# Antibody recognition of a DNA starvation/stationary phase protection protein

The target, a DNA starvation/stationary phase protection protein from Alphaproteobacteria: MTKATVESLKVGFSNTYALYLKTQNYHWNVKGPDFAQLHVFLEGQYQELAETVDDLAERIVTLGGKAPGSFREFQSLMTTNEAPEGSLSALEMIEDLLLSYATTISSLRDVLPHCSENTDAGTEDLISSVIGALEKKAWMLRAHLKQ

The starting antibody Fv, with heavy (HC) and light (LC) chains each numbered sequentially: VH: QVQLQQSDAELVKPGASVKISCKASGYTLAFYPSHWVKQKPEQGLEWIGYIFPEFGLFKYNEKFKGKATLTADKSSSTAYMQLNSLTSEDSAVYFCKMDHPEYWGQGTTLTVSS VL: DIVMTQSQKFMSTSLGNRVSVTCKASQNVSINFAWFQQKPGQSPKTLIYSAINRASGVPDRFTGSGSGTDFTLTINNVQSEDLAEYFCQQGSFNPITFGGGTKLEIK

Co-folded model of the target and the binder:
């Protein structure tokens, strides 16, 4: 029961870490007329994601698990795509981030049934808070796509 | 259990339009991209595009812009693809699909015949 | 568009053998890559996503390997139910593109 919570949490954590790295990648590589705004905006987002990954990793450890901490572990656990190596426009970067947000949020939602089964209020509270924060970040990204 | 159930096979005349449905059960369709794929007999697969209702996103393969229109109904958990101005080149099996989790619909055969 | 090349259109093997299906991308697609199985008269089924991860319910005799441009699906201990066509797909660049397929026949 706790093992199922930990294993599902590892997937959500690994997706969040992948999202953090992708946001950082696009902060570095974005080009175009909106560079100055996007550069700062994406920096703020990955800084918040860094705090989120720390919270998720420490919850894994609190539950008696070992937090994943290598690129090989992340590749085997994550369900989101990596940033493509070619050039993307700023709009394409934002769209790709939104797809990664969807996958990450979904994987975090998958933790919640295990929390209910085990009466794990601590994990449930954390996951609900993280989902809300991720949804807010996704909304702010989506606002860049259309008027 | 997650399932993608597509509408029945269609036989239509050239110049008509058709709307193919893909109903999701066991998950909330709005929270995931729904992809559409075309397969002609003895040929490979062609990606048509996706719709992602939660974020209001969609993307089309340029080859299918003007041919296909993707929509979704969040309340019925159903994605739709409308194909317009049908020709014999549109005769194919069409699939809906989601990536994560990994599921394919059963396919909808479209036959365009005079 | 990214061209996905499966150089072998047909492969033939015997039960219990090991077979490898290859796919080459025209440019680097990282790990944004999947393998599908399509049995005669059926819809495709996802075997491998993110280059190496087995989809739910896929036997461990199927393994994916590679990254970047060169990818391999390995089927160990081939079974009669493995008679199918196998397709690769890249997901790094729009439009998403598929390989032409490899039909596996079992003697």
């Amino acid at each position: 029961m706790t093992k199922a919570t930990v294993e599902s949490l590892k997937v959500g954590f690994s997706n969040t870490y992948a999202l953090y790295l992708k946001t950082q990648n696009y902060h570095w590589n974005v080009k175009g007329p909106d560079f100055a705004q996007l550069h700062v905006f994406l920096e703020g987002q990955y800084q918040e994601l860094a705090e989120t990954v720390d919270d998720l990793a420490e919850r894994i450890v609190t539950l008696g698990g070992k937090a994943p901490g290598s690129f090989r572990e992340f590749q085997s656990l994550m369900t989101t795509n990596e940033a493509p190596e070619g050039s993307l426009s700023a709009l394409e970067m934002i769209e790709d981030l939104l797809l990664s947000y969807a996958t990450t949020i979904s994987s975090l939602r998958d933790v919640l049934p295990h929390c209910s089964e085990n009466t794990d209020a601590g994990t449930e509270d954390l996951i609900s808070s993280v989902i809300g924060a991720l949804e807010k970040k996704a909304w702010m990204l989506r606002a860049h796509l259309k008027q | 259990q997650v399932q993608l159930q597509q509408s029945d096979a269609e036989l239509v005349k050239p110049g008509a339009s058709v709307k193919i449905s893909c109903k999701a059960s066991g998950y909330t369709l709005a929270f995931y991209p729904s992809h559409w794929v075309k397969q002609k007999p003895e040929q490979g697969l062609e990606w048509i595009g996706y719709i992602f209702p939660e974020f209001g996103l969609f993307k089309y393969n340029e080859k299918f812009k003007g041919k296909a229109t993707l929509t979704a109904d969040k309340s019925s958990s159903t994605a739709y693809m409308q194909l317009n101005s049908l020709t014999s080149e549109d005769s194919a099996v069409y699939f809906c699909k989601m990536d994560h989790p990994e599921y394919w619909g059963q396919g909808t055969t479209l036959t365009v015949s005079s | 568009d990214i061209v996905m090349t499966q150089s072998q259109k047909f492969m033939s093997t015997s039960l219990g053998n090991r077979v490898s299906v290859t796919c080459k991308a025209s440019q680097n697609v990282s790990i944004n890559f999947a393998w599908f199985q399509q049995k005669p008269g059926q819809s495709p089924k996802t075997l491998i996503y993110s280059a190496i991860n087995r989809a739910s319910g896929v036997p461990d005799r199927f393994t994916g390997s590679g990254s970047g441009t060169d990818f391999t699906l390995t089927i160990n201990n081939v079974q009669s139910e493995d008679l199918a066509e196998y397709f690769c797909q890249q997901g790094s660049f729009n439009p998403i593109t598929f390989g032409g397929g490899t039909k596996l026949e079992i003697k």

Every structure and effect reported here is a computed prediction, not a measurement.

## HC Tyr50→Asn and HC Glu54→Arg

With HC Tyr50→Asn and HC Glu54→Arg, the predicted interface is far worse than that of the starting design, the current lead. In the lead's CDR-H2, HC Tyr50 rests against the target's helical Leu99, while HC Glu54 grazes target Arg142. Asparagine offers less nonpolar surface, and arginine brings like charges together. Either could hurt, but the design has no reliable modelled pose to show which.

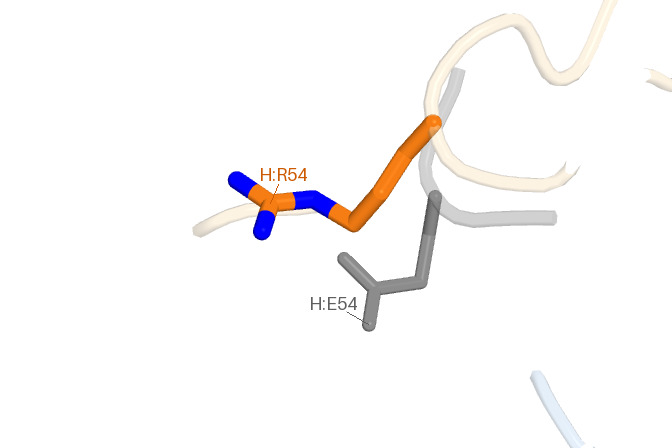
HC Glu54→Arg is laid onto the lead's pose, old side chain gray and new orange, with no target residue (blue in other close-ups) near enough to draw. Throughout, dashed lines are the polar contacts of just the one model drawn; the text follows the consensus of the predictions, so the two can differ.

## LC Asn32→Glu and LC Phe93→Leu

Against the current lead, LC Asn32→Glu with LC Phe93→Leu is predicted to make a much poorer binder. LC Asn32, in CDR-L1, lies against target Asn81 and Glu82 and hydrogen-bonds to the latter's backbone. LC Phe93, in CDR-L3, covers target Pro84 and Gly86. The new complex cannot be modelled with confidence, though a carboxylate plausibly suits this acidic loop less well than a neutral amide.

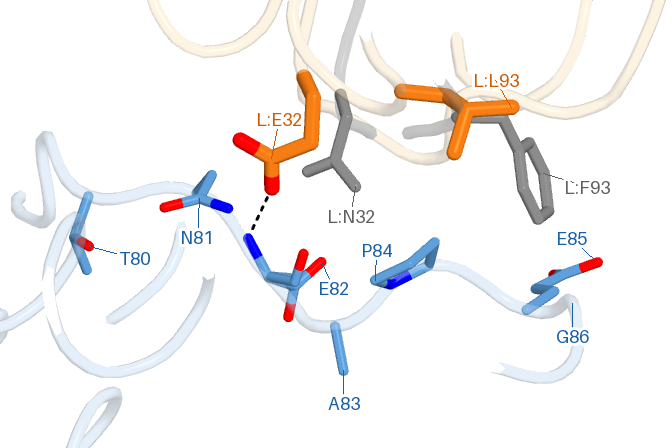
LC Asn32→Glu and LC Phe93→Leu are shown beside target residues Thr80 to Gly86.

## HC His100→Phe and LC Ser92→Lys

Were the binder to take on HC His100→Phe and LC Ser92→Lys, the expected result would be a large loss of binding. HC His100, in CDR-H3, contacts target Thr79 and hydrogen-bonds to its backbone, a bond that a phenyl ring cannot make. LC Ser92 only brushes target Pro84, and lysine may be hard to accommodate there. No dependable pose emerges to separate these possibilities.

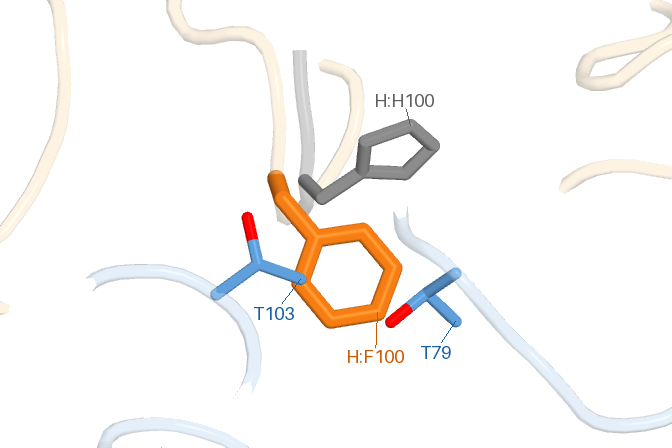
HC His100→Phe is laid onto the lead's pose near target Thr79 and Thr103.

## HC Phe55→Ile and LC Asn28→Arg

The interface predicted for HC Phe55→Ile with LC Asn28→Arg falls far below the current lead's. HC Phe55 spans the target's helical Leu98, Ala138 and Arg142, and a shorter, branched side chain may not reach all three. LC Asn28 hydrogen-bonds to target Glu85. Arginine could in principle pair with that acid, but the model finds no convincing arrangement for this design.

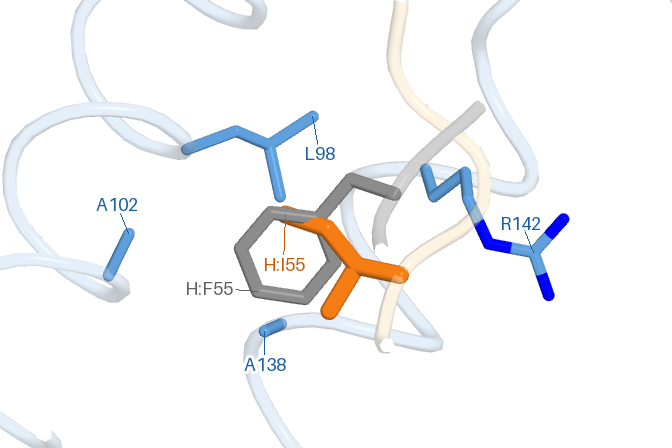
HC Phe55→Ile is shown with target Leu98, Ala102, Ala138 and Arg142.

## HC Gly56→Tyr and LC Ile31→Glu

HC Gly56→Tyr with LC Ile31→Glu is predicted to leave the binder much weaker than the current lead. HC Gly56 has no steady target contact, whereas LC Ile31 sits against target Gln75 and Glu82. Replacing that hydrocarbon with an acid may repel target Glu82, although the new pose is too uncertain to confirm this.

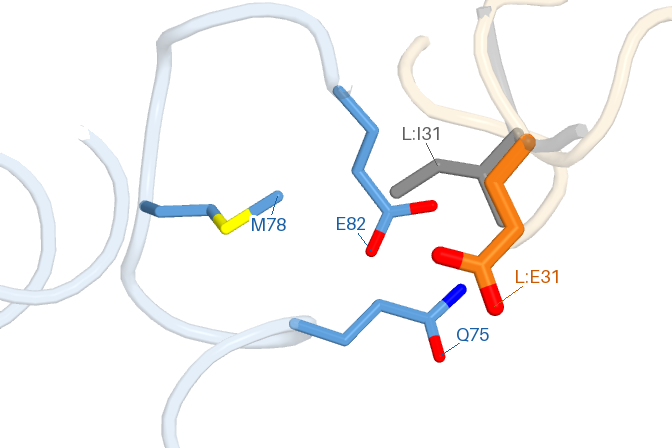
LC Ile31→Glu is laid onto the lead's pose near target Gln75, Met78 and Glu82.

## LC Ser30→Tyr and LC Ile31→Tyr

Adopting LC Ser30→Tyr and LC Ile31→Tyr would bring a large predicted loss of binding. Both positions meet target Glu82 in the lead, LC Ser30 through a hydrogen bond and LC Ile31 through packing. Two adjacent rings may crowd this close fit, an inference made without a trustworthy new pose.

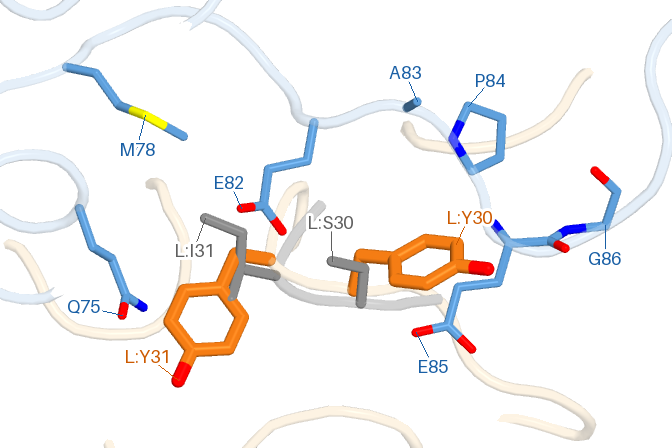
LC Ser30→Tyr and LC Ile31→Tyr are laid onto the lead's pose near target Gln75, Met78 and Glu82 to Gly86.

## HC Tyr32→Met and LC Ser92→Gln

With HC Tyr32→Met and LC Ser92→Gln, the predicted interface is worse than the current lead's. HC Tyr32, in CDR-H1, touches and hydrogen-bonds to target Ser106; methionine lacks the hydroxyl and settles against target Ala102 instead. LC Gln92 only skims target Ala83, Pro84 and Glu85. HC Pro33 also loses its packing on target Leu99, and LC Asn32 its packing and backbone bond at target Glu82, suggesting that the fit shifts across both chains.

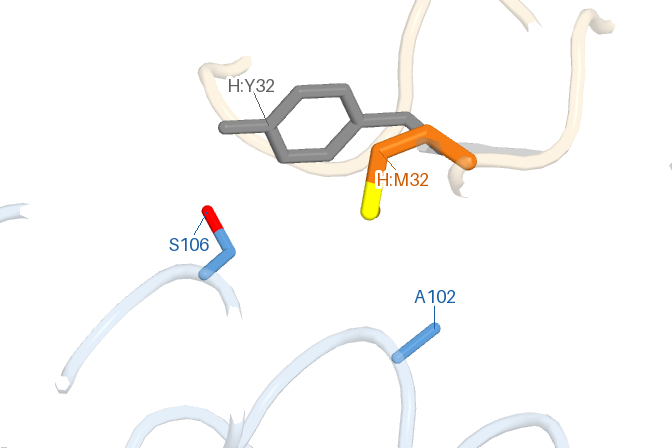
HC Tyr32→Met is shown with target Ala102 and Ser106.

## LC Ile31→Ala and LC Asn53→His

Against the current lead, LC Ile31→Ala with LC Asn53→His is predicted to give a far poorer binder. LC Asn53, in CDR-L2, hydrogen-bonds to the backbone of target Gln75 and lies against target Ser76. Histidine may not reproduce that geometry, while alanine removes most of the side chain that meets target Gln75 and Glu82. The model cannot place this design reliably.

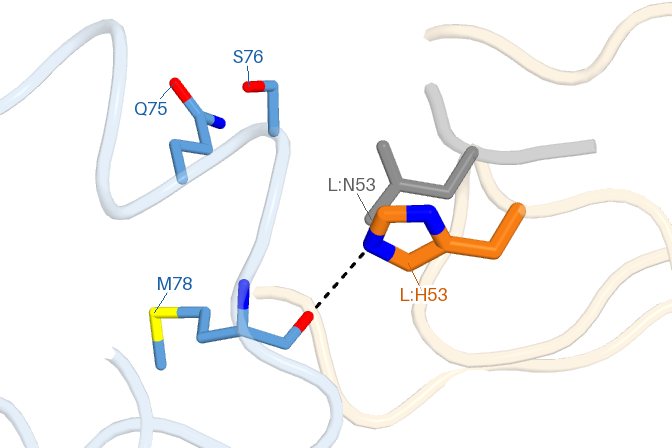
LC Asn53→His is shown with target Gln75, Ser76 and Met78.

## LC Ile31→Met and LC Phe93→Arg

Were the binder to take on LC Ile31→Met and LC Phe93→Arg, predicted binding would stay about the same. LC Met31 keeps the packing on target Gln75 and Glu82 and adds a backbone hydrogen bond to the latter. LC Arg93 trades the ring's contacts with target Pro84 and Gly86 for hydrogen bonds to the backbone of target Glu85 and Ser87. LC Ile52 loses its contact with target Gln75. Gains and losses appear to balance, and the lead stands.

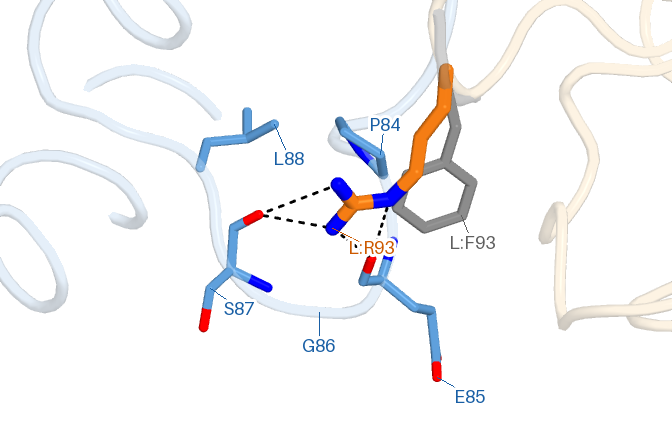
LC Phe93→Arg is shown beside target residues Pro84 to Leu88.

## HC Tyr32→His and LC Ser92→Glu

The interface predicted for HC Tyr32→His with LC Ser92→Glu is worse than the current lead's. The shorter HC His32 hardly reaches target Ser106, and the hydrogen bond disappears. LC Glu92 gains packing on target Pro84, but LC Ile31 and LC Asn32 lose their hold on target Glu82. The resemblance to the HC Met32 design suggests that tyrosine's reach matters, although both designs also enlarge LC Ser92.

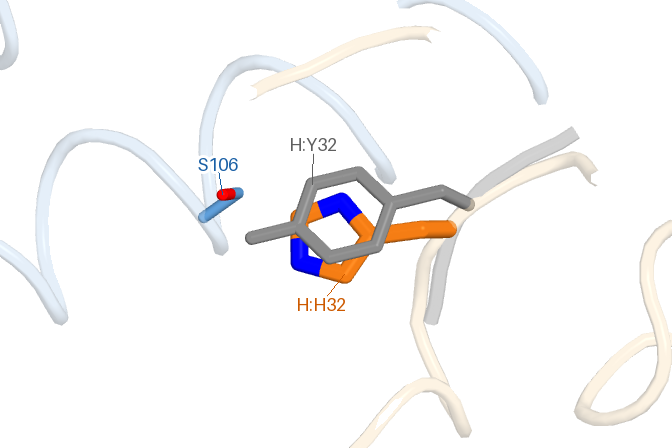
HC Tyr32→His is shown with target Ser106.

## LC Asn28→Gly and LC Ser92→Arg

LC Asn28→Gly with LC Ser92→Arg is predicted to bind far less well than the current lead. Glycine removes the side chain that bonds to target Glu85, and arginine adds bulk near target Pro84. No credible pose results. Designs with lysine, glutamine, glutamate or arginine at LC position 92 all fare worse, hinting that size matters more than charge, though each carries a second change.

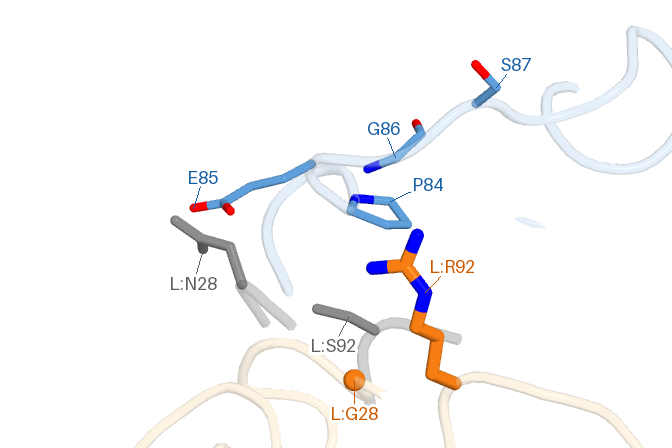
LC Asn28→Gly and LC Ser92→Arg are shown beside target residues Pro84 to Ser87.

## HC Lys59→Asn and LC Ser30→Glu

Introducing HC Lys59→Asn and LC Ser30→Glu would cause a large predicted loss of binding. HC Lys59 forms a salt bridge with target Glu95, which neutral asparagine cannot replace. At LC position 30, a hydroxyl bonded to target Glu82 becomes a like-charged neighbor. The new pose is unresolved, but both changes plausibly erode complementarity to the target's acids.

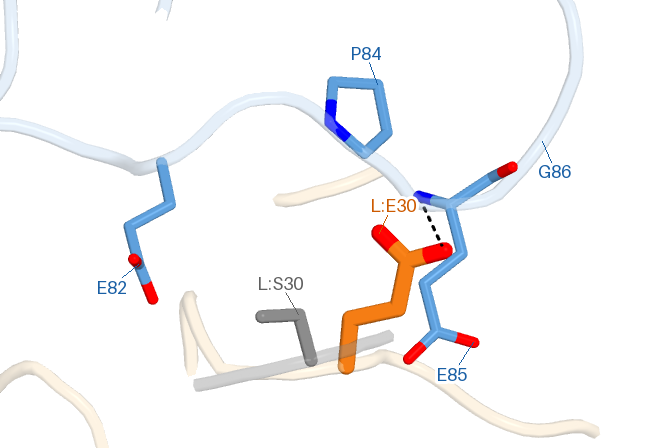
LC Ser30→Glu is shown with target Glu82, Pro84, Glu85 and Gly86.

## HC Phe52→Leu and HC Phe55→Tyr

With HC Phe52→Leu and HC Phe55→Tyr, the predicted interface is better than the current lead's. HC Leu52 only grazes target Leu99 and Ala102, where phenylalanine packs. HC Tyr55 keeps the contacts with target Leu98, Ala138 and Arg142 and adds target Ala102, so the smaller neighbor may let its ring settle further in.

Elsewhere, the backbone of LC Gly91 gains a hydrogen bond to target Asn81, while HC Pro33 and HC Leu57 lose their packing on target Leu99 and Leu145, respectively. Neither change can be credited alone, and both pass into the new lead.

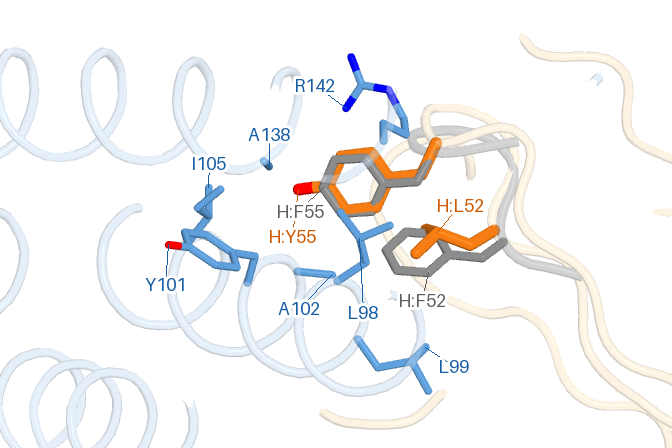
HC Phe52→Leu and HC Phe55→Tyr are shown among target residues including Leu98, Leu99, Ala102, Ala138 and Arg142.

## HC Leu52→Ser and HC Lys59→Arg

Against the current lead, HC Leu52→Ser with HC Lys59→Arg is predicted to make a poorer binder. HC Arg59 preserves the salt bridge to target Glu95, but HC Ser52 retains only a faint contact with target Ala102. HC Tyr55 exchanges target Arg142 for target Ile105, while HC Pro33 and HC His100 gain packing on target Ala102 and Ser106, respectively. Despite these additions, a small polar residue may cover this nonpolar patch poorly. The lead is retained.

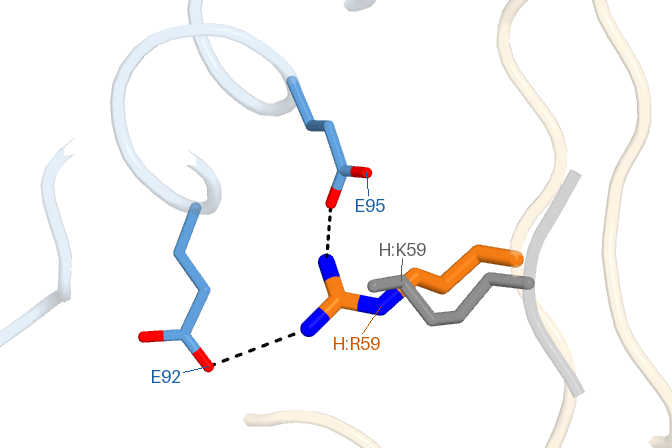
HC Lys59→Arg is shown with target Glu92 and Glu95.

## HC Gly56→Glu and LC Phe93→Leu

Were the binder to take on HC Gly56→Glu and LC Phe93→Leu, the expected result would be improved binding. HC position 56 has no steady target contact before or after. LC Leu93 stays against target Pro84 but gives up target Gly86. These contacts do not explain the gain. Both changes enter the lead, and leucine's acceptance here points toward LC Asn32→Glu as the likelier liability in their earlier pairing.

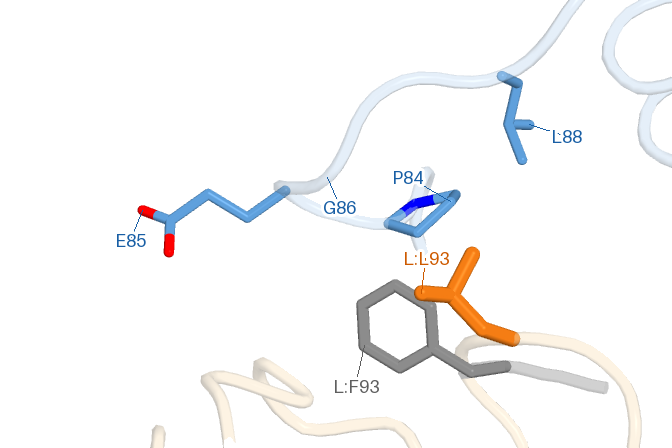
LC Phe93→Leu is shown with target Pro84, Glu85, Gly86 and Leu88.

## HC Pro33→Ile and LC Ile96→Leu

The interface predicted for HC Pro33→Ile with LC Ile96→Leu is better than the current lead's. HC Pro33 scarcely touches target Leu99, whereas isoleucine packs against it, plausibly restoring hydrophobic coverage. LC position 96 has no steady target contact with either side chain, so any contribution is probably indirect. LC Ile31 also gains contact with target Met78. Both changes are kept.

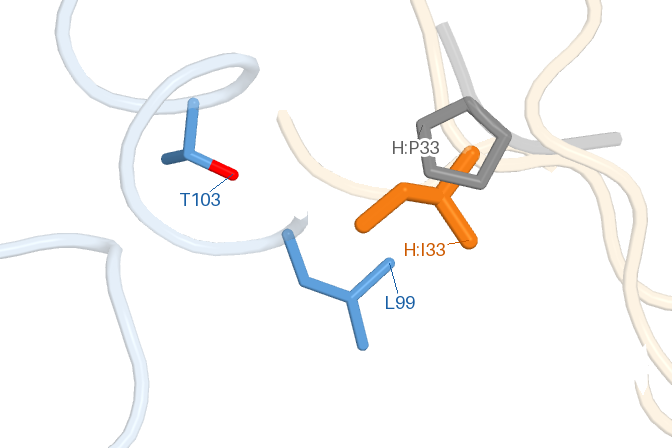
HC Pro33→Ile is shown with target Leu99 and Thr103.

## What the target asks of a binder

The best design combines HC Pro33→Ile, HC Phe52→Leu, HC Phe55→Tyr, HC Gly56→Glu, LC Phe93→Leu and LC Ile96→Leu. It has a confidently modelled interface and is predicted to bind far better than the starting antibody.

Its sequence: VH: QVQLQQSDAELVKPGASVKISCKASGYTLAFYISHWVKQKPEQGLEWIGYILPEYELFKYNEKFKGKATLTADKSSSTAYMQLNSLTSEDSAVYFCKMDHPEYWGQGTTLTVSS VL: DIVMTQSQKFMSTSLGNRVSVTCKASQNVSINFAWFQQKPGQSPKTLIYSAINRASGVPDRFTGSGSGTDFTLTINNVQSEDLAEYFCQQGSLNPLTFGGGTKLEIK

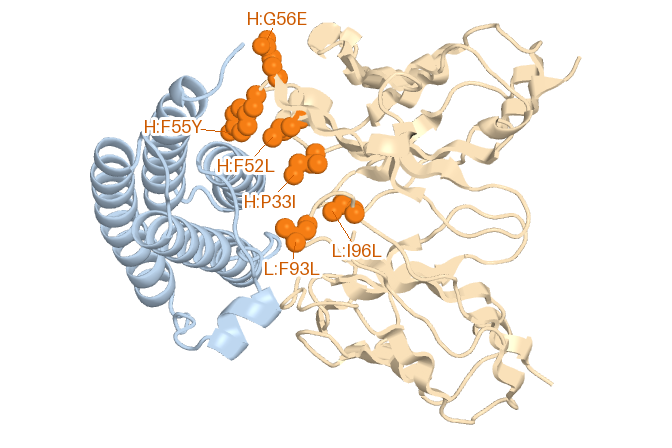
The final complex is shown with the target pale blue, the binder pale orange and the side chains that differ from the start as orange spheres.

On the target's helices, the predictions favor nonpolar coverage: HC Ile33 and HC Tyr50 on target Leu99, HC Leu52 on target Ala102, and the ring of HC Tyr55 across target Leu98, Ala102, Ala138 and Arg142. Around this patch, they favor keeping HC Tyr32 against target Ser106 and a positive charge at HC position 59 opposite target Glu95.

From target Gln75 to Glu85, they favor mostly compact, neutral partners. HC His100, LC Asn32 and LC Asn53 hydrogen-bond to the target's backbone, LC Ser30 bonds to target Glu82, and LC Asn28 rests on target Glu85. LC position 31 suits a medium-sized hydrophobic side chain, while LC position 93 accepts more variety.

The predictions argue against acids or paired aromatic rings at LC positions 30 to 32, longer side chains at LC position 92, and small polar residues over target Leu99 and Ala102. Because every change is tested with a partner, these preferences remain inferences about individual positions.